# Fitting a nanobody to a glucose transporter subunit

How do you cover a greasy patch bordered by charges? On the Enterocloster PTS glucose transporter subunit IIA, methionines, valines and leucines lie among acidic and basic residues, so a binder must bury nonpolar surface while leaving polar groups with partners or water.

Target: MLGIFKKKISVCAPFDGRTMDMTEVRDPVFAQLMMGDGCALIPASGDVLAPVSGRVELVAGTGHAICLKTEEGLELMIHYGIDTVKFAGKGFEVKAAVGQQVRVGDLLCHADMDFFKKQGVDLTSPILVLDSNQFAVVNKQLGKDVTAGEPIFSVVRK

Starting nanobody: EVQLVESGGGVVQPGRSLRLSCAASGFTDIVLYQHWVRQAPGKGLEWIGNIWIDGFIVYNPSLKSLVTISRDDSTNTLYLQMNSLRAEDTAIYYCARVTSDPGGKVTLYWGKGTLVTVSS

Predicted complex (target, then binder):
Amino acid sequence: MLGIFKKKISVCAPFDGRTMDMTEVRDPVFAQLMMGDGCALIPASGDVLAPVSGRVELVAGTGHAICLKTEEGLELMIHYGIDTVKFAGKGFEVKAAVGQQVRVGDLLCHADMDFFKKQGVDLTSPILVLDSNQFAVVNKQLGKDVTAGEPIFSVVRK
Amino acid sequence: EVQLVESGGGVVQPGRSLRLSCAASGFTDIVLYQHWVRQAPGKGLEWIGNIWIDGFIVYNPSLKSLVTISRDDSTNTLYLQMNSLRAEDTAIYYCARVTSDPGGKVTLYWGKGTLVTVSS
């Protein structure tokens, strides 16, 4: 029985990019960790891949945000860009469906980075734990260039 | 001038339900998100959930079974329905609004709060 140490859930980069502190995100709700702790990632690639294995819990109608729930009960949100919701789904091709089981690296969505760059949109993407009462974020990998699938932080139950 | 005004707070008995309102006025920028947040005595802020510009709703998983967020765009009002209230739900309840101006500047606005006391 190894249940006396805390299990770490590894959260992986959902796309290529550069990690940054959540507190540097231009939306104060993310920056103040109001929705939850985590980090942000400035994307360098358009495919959005599952950062954890679990069930697709929520898919925004616009496709810019997806929430996954792991077997441990961790609910994690990927919020692609800051202001991307206002395009009413333009620029996203969602592949994930609510209820779908996914593994780390499975394709969730295609994001058209060229479309968003033409619009002048901040593509900084918060990746956050929705239930900070039950889960703590540890081992953040900040200020680093990462590839999709590379660990960017871990989560432990409090 | 922009305003967010919460109402509907007060003293309620445990087990009862309560609906809070947040009336917004004076906003001309794009409204990206509307939030409910609470602060219990002696504690930090606790995010309850939000509704997005497109109507999509996200809840704090710990509170999801107890609350419902809705809005009425015709009256520019955000609602929080709370059910099966407990003493630990005693808090000041705030609405908050995130906007984006034409230049892409994102701004967070807070209401003044409404006190809910669940007496037991």

Every structure and binding outcome here is predicted rather than measured. Numbering runs sequentially along each chain. Substitutions are always in the binder, and the residues they contact belong to the target. Each mutant is made from, and compared with, the reference: the best design so far.

## 1. V98->A, S100->I, L108->I

Q: In CDR3, V98 grazes D27 and V29, S100 hydrogen-bonds to D83, and L108 rests on P28 and V29. Does this mutant bind more tightly or more loosely?

A: Neither; predicted binding is about the same. A98 grazes V29, I100 lies against D83, and I108 meets P28 and M34. New packing may offset the lost hydrogen bond.

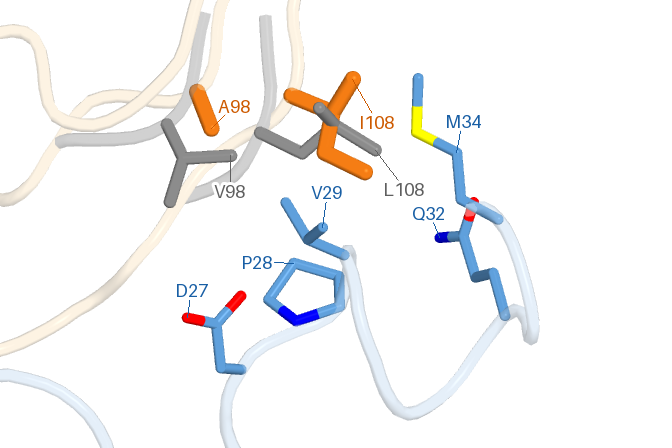
L108->I and V98->A (old side chains gray, new orange) beside target P28, V29 and M34 (blue). Each close-up shows one of several predicted models, with close polar atoms joined by dashes; only those that persist from model to model count as bonds in the text.

## 2. I53->W, L108->H

Q: I53 in CDR2 touches V85, while L108 covers P28 and V29. Does binding go down?

A: Yes, the model says it does. W53 hydrogen-bonds to the V85 backbone and reaches A88, while H108 adds a hydrogen bond to D27. These bonds may not repay the cost of shedding water.

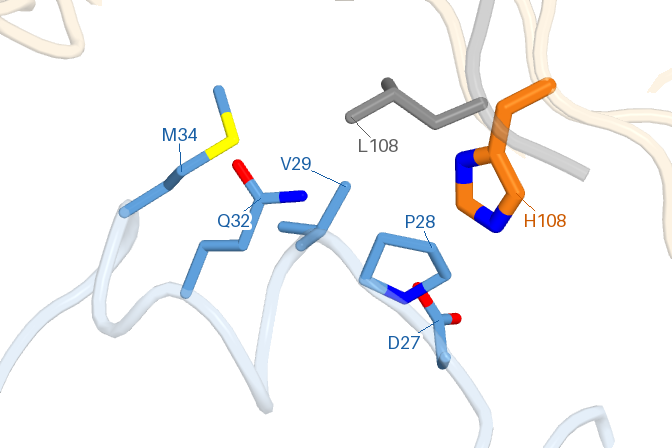
L108->H beside target D27, P28 and V29.

## 3. W52->S, I53->L, D54->F

Q: In CDR2, W52 contacts A60, H64, A65 and M77, I53 contacts V85, and D54 contacts T62. Is this mutant a weaker binder?

A: Yes, it is predicted to be far weaker. No reliable pose emerges, so contacts cannot tell us why.

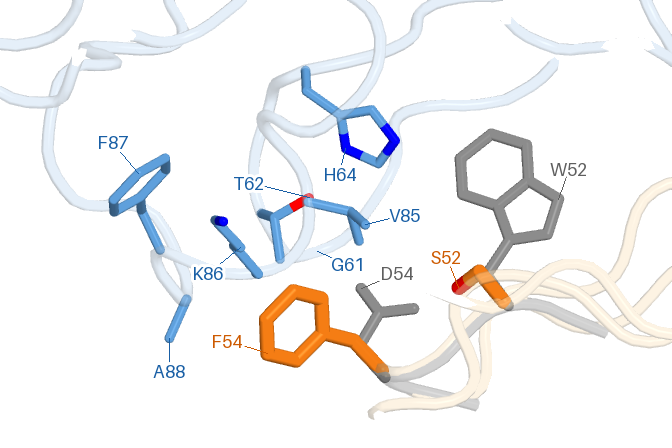
W52->S and D54->F, laid onto the earlier pose, near target T62, H64 and V85.

## 4. Y33->S, W52->K, I53->W

Q: Y33 in CDR1 hydrogen-bonds to H79, W52 sits against H64 and its neighbors, and I53 touches V85. What happens to binding?

A: Predicted binding stays put. S33 and K52 lack steady contacts, and W53 only brushes K86. The nanobody shifts, losing contacts from its D54 and F56, while framework V37 reaches M34 and framework K43 and G44 reach N133, perhaps compensating.

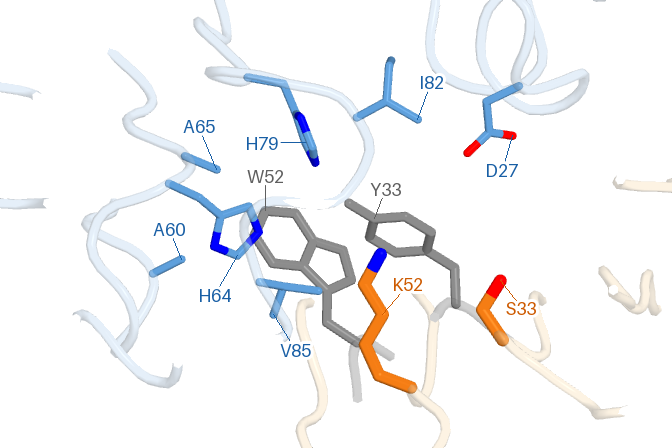
W52->K and Y33->S near target A60, H64 and H79.

## 5. V106->I, L108->R

Q: In CDR3, V106 leans on D27, and L108 on P28 and V29. Tighter or looser?

A: Looser, by prediction. I106 keeps D27, while R108 contacts P28 and M34 and hydrogen-bonds to Q32. A charge probably suits this nonpolar patch poorly.

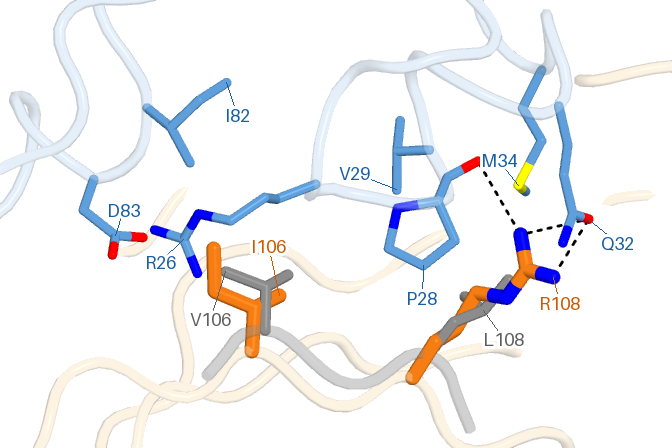
L108->R and V106->I near target P28, Q32 and M34.

## 6. D54->L, V98->R

Q: D54 rests against T62, and V98 skims D27 and V29. Does binding fall?

A: Yes, computed binding falls steeply. L54 touches T62 and A88. R98 forms salt bridges with D27 and D83 but approaches positive R26, and binder S62 loses its hydrogen bond to D131. Repulsion, or removing the aspartate, may outweigh the bridges.

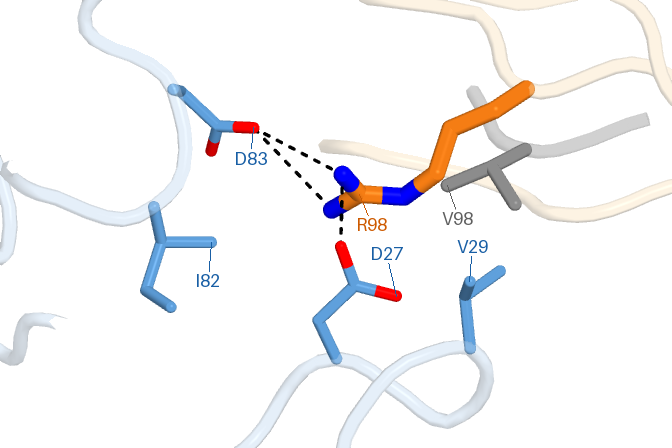
V98->R near target D27 and D83.

## 7. D54->I, L108->V

Q: D54 meets T62, and L108 spans P28 and V29. Do these substitutions weaken the binder?

A: Yes, it is expected to be weaker. I54 retains T62, but V108 reaches only P28. Shorter reach at 108 and lost charge at 54 could both contribute.

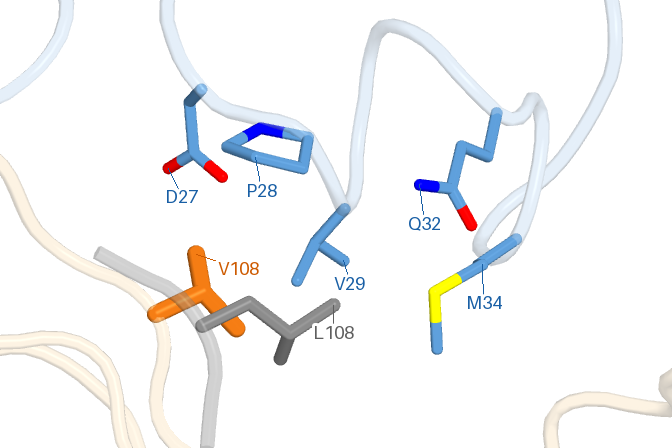
L108->V beside target P28 and V29.

## 8. S100->E, V106->L

Q: S100 hydrogen-bonds to D83, and V106 touches D27. How does binding respond?

A: It is predicted to rise, and this mutant becomes the reference. E100 forms a salt bridge with K86, despite lying near negative D83. L106 covers both R26 and D27, and binder W52 gains V85. Longer side chains may engage the charged rim better, though neither substitution is tested alone.

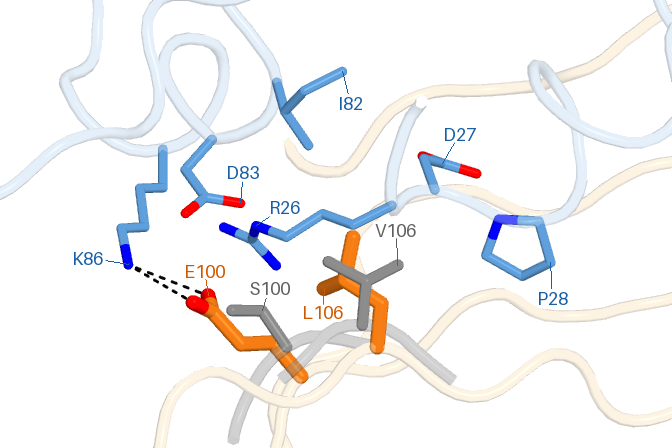
V106->L and S100->E near target R26, D27, D83 and K86.

## 9. E100->G, L106->G, L108->F

Q: E100 pairs with K86, L106 covers R26 and D27, and L108 covers P28 and V29. Is the grip tighter or looser?

A: Much looser, in the model. G100 has no steady partner and G106 only grazes D83, although F108 adds M34. The glycines remove rim contacts and probably make CDR3 floppier.

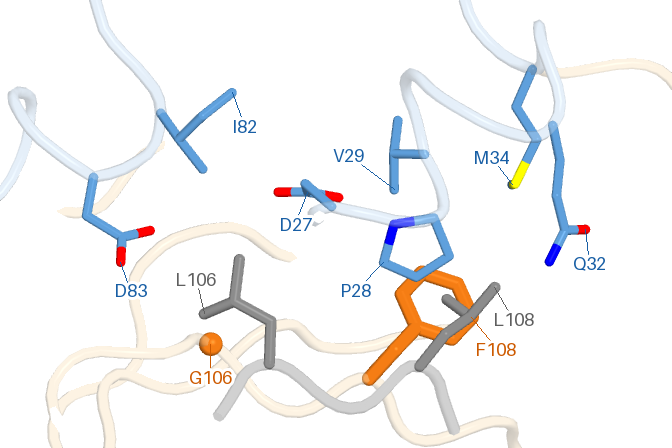
L108->F and L106->G near target P28, M34 and D83.

## 10. L32->Y, E100->L

Q: L32 in CDR1 now just brushes V85 and K86, while E100 bridges to K86. Does binding drop?

A: No, predicted binding goes up instead, giving a new reference. Y32 hydrogen-bonds to the I82 backbone and lies against D83 and V85, while L100 makes no lasting contact. Binder Y33 trades H79 for D27 and V29. These CDR1 contacts may more than replace the salt bridge.

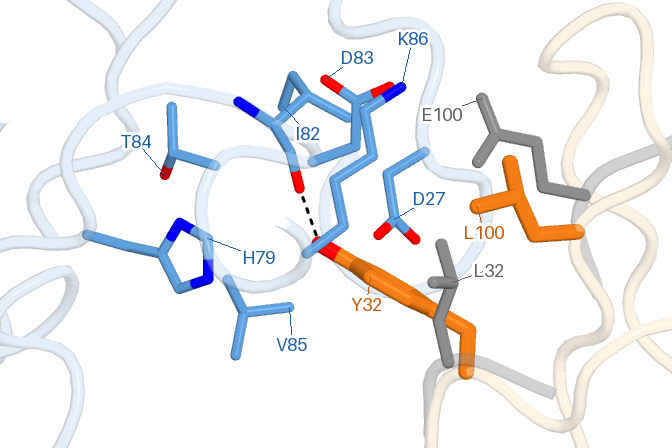
L32->Y and E100->L near target I82, D83, V85 and K86.

## 11. Y32->L, Y33->S, L100->E

Q: Y32 engages I82, D83 and V85, Y33 engages D27 and V29, and L100 lacks a steady partner. Is this mutant weaker?

A: No, it is modelled as stronger and becomes the reference. L32 and S33 make only glancing contacts, E100 regains K86, and binder V98 settles against V29. Two substitutions are reversions, so only Y33->S separates this design from mutant 8, which it also surpasses. The small serine may let its neighbors seat better.

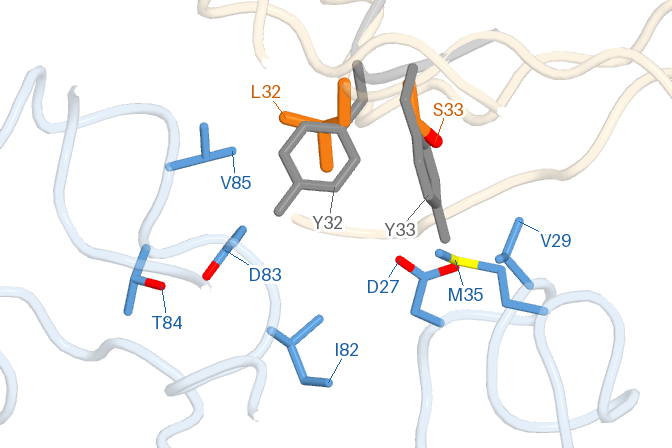
Y32->L and Y33->S near target V29, D83 and V85.

## 12. I53->E, D101->T

Q: I53 touches V85, while D101 in CDR3 has no steady contact. What becomes of binding?

A: It is expected to stay about level, and the reference stands. E53 still touches V85 and T101 remains unengaged, suggesting some tolerance at both positions.

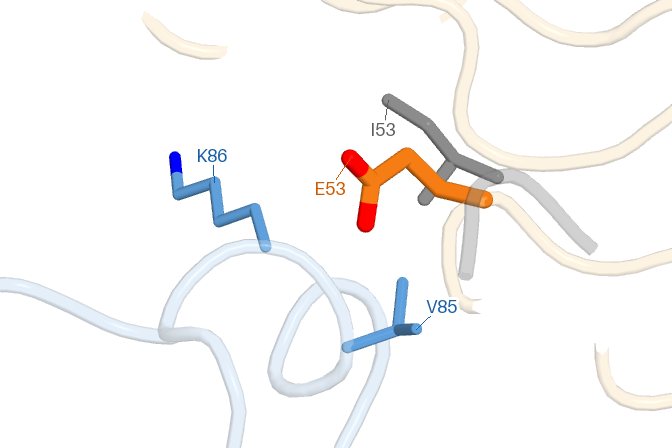
I53->E beside target V85 and K86.

## 13. N50->I, D54->N, F56->W

Q: In CDR2, N50 grazes M35, D54 hydrogen-bonds to T62 and touches V85, and F56 covers L58, V59, A60 and A65. Does the mutant hold more tightly or more loosely?

A: Far more loosely, the prediction says. The binder cannot be placed with confidence. Tryptophan might crowd the strand beneath it, but the three effects cannot be separated.

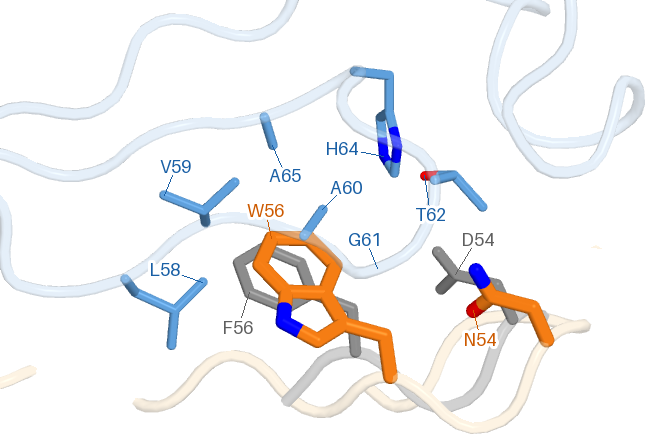
F56->W and D54->N with target L58, A60 and T62.

## 14. V58->I, L106->Y

Q: V58 in CDR2 meets L130, and L106 meets R26 and D27. Does binding decline?

A: No, computed binding stays roughly level, so the reference is kept. I58 adds M77, while Y106 adds P28, I82 and a hydrogen bond to D83. Binder W52 loses H64, which may offset the gains.

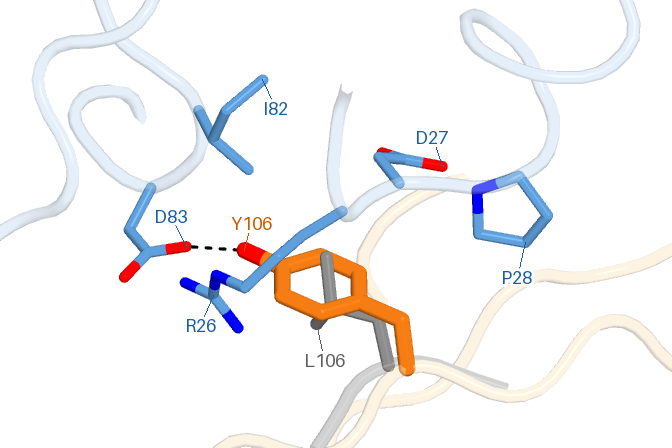
L106->Y near target R26, P28, I82 and D83.

## 15. F56->I, L108->V

Q: F56 lies across L58, V59, A60 and A65, and L108 now rests on P28 and M34. Does this make a weaker binder?

A: Yes, a far weaker one, as modelled. I56 keeps only L58 and A60, and V108 only P28. The smaller side chains probably leave both nonpolar patches partly uncovered.

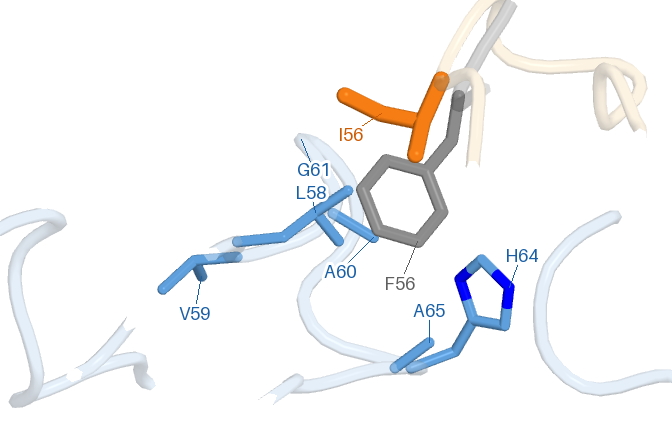
F56->I beside target L58, V59, A60 and A65.

## What this target wants

The best design is mutant 11, carrying Y33->S, S100->E and V106->L. It has a confidently modelled interface and is predicted to bind far better than the start.

Final nanobody: EVQLVESGGGVVQPGRSLRLSCAASGFTDIVLSQHWVRQAPGKGLEWIGNIWIDGFIVYNPSLKSLVTISRDDSTNTLYLQMNSLRAEDTAIYYCARVTEDPGGKLTLYWGKGTLVTVSS

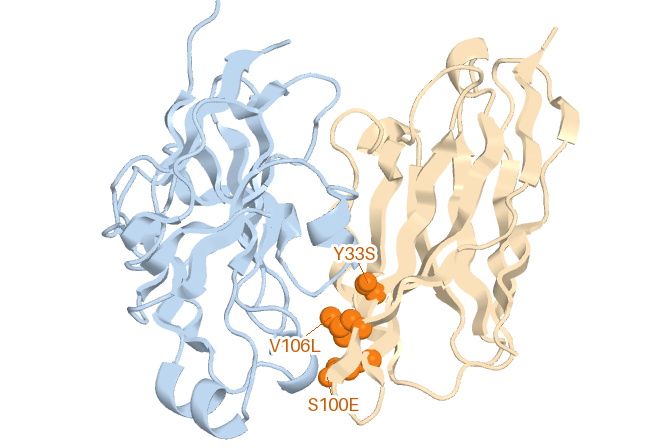
The final complex, with the target pale blue, the binder pale orange and side chains changed from the start as orange spheres.

The predictions favor broad nonpolar coverage. Binder F56 covers the target strand around L58, W52 meets F30, M35, H64 and H79, and L108 covers P28 and M34, with framework W47 and W110 also against M34. At the polar rim, they favor binder D54 against T62, L106 along R26 and D27, and E100 paired with K86, although that bridge is not indispensable. At binder position 33, small serine is preferred to tyrosine.

They disfavor glycines at 100 and 106, arginine at 98, replacing D54 or F56, and shorter, polar or aromatic side chains at 108. Each warning rests on combined substitutions, so individual blame is uncertain. Extra hydrogen bonds and salt bridges do not by themselves ensure better predicted binding.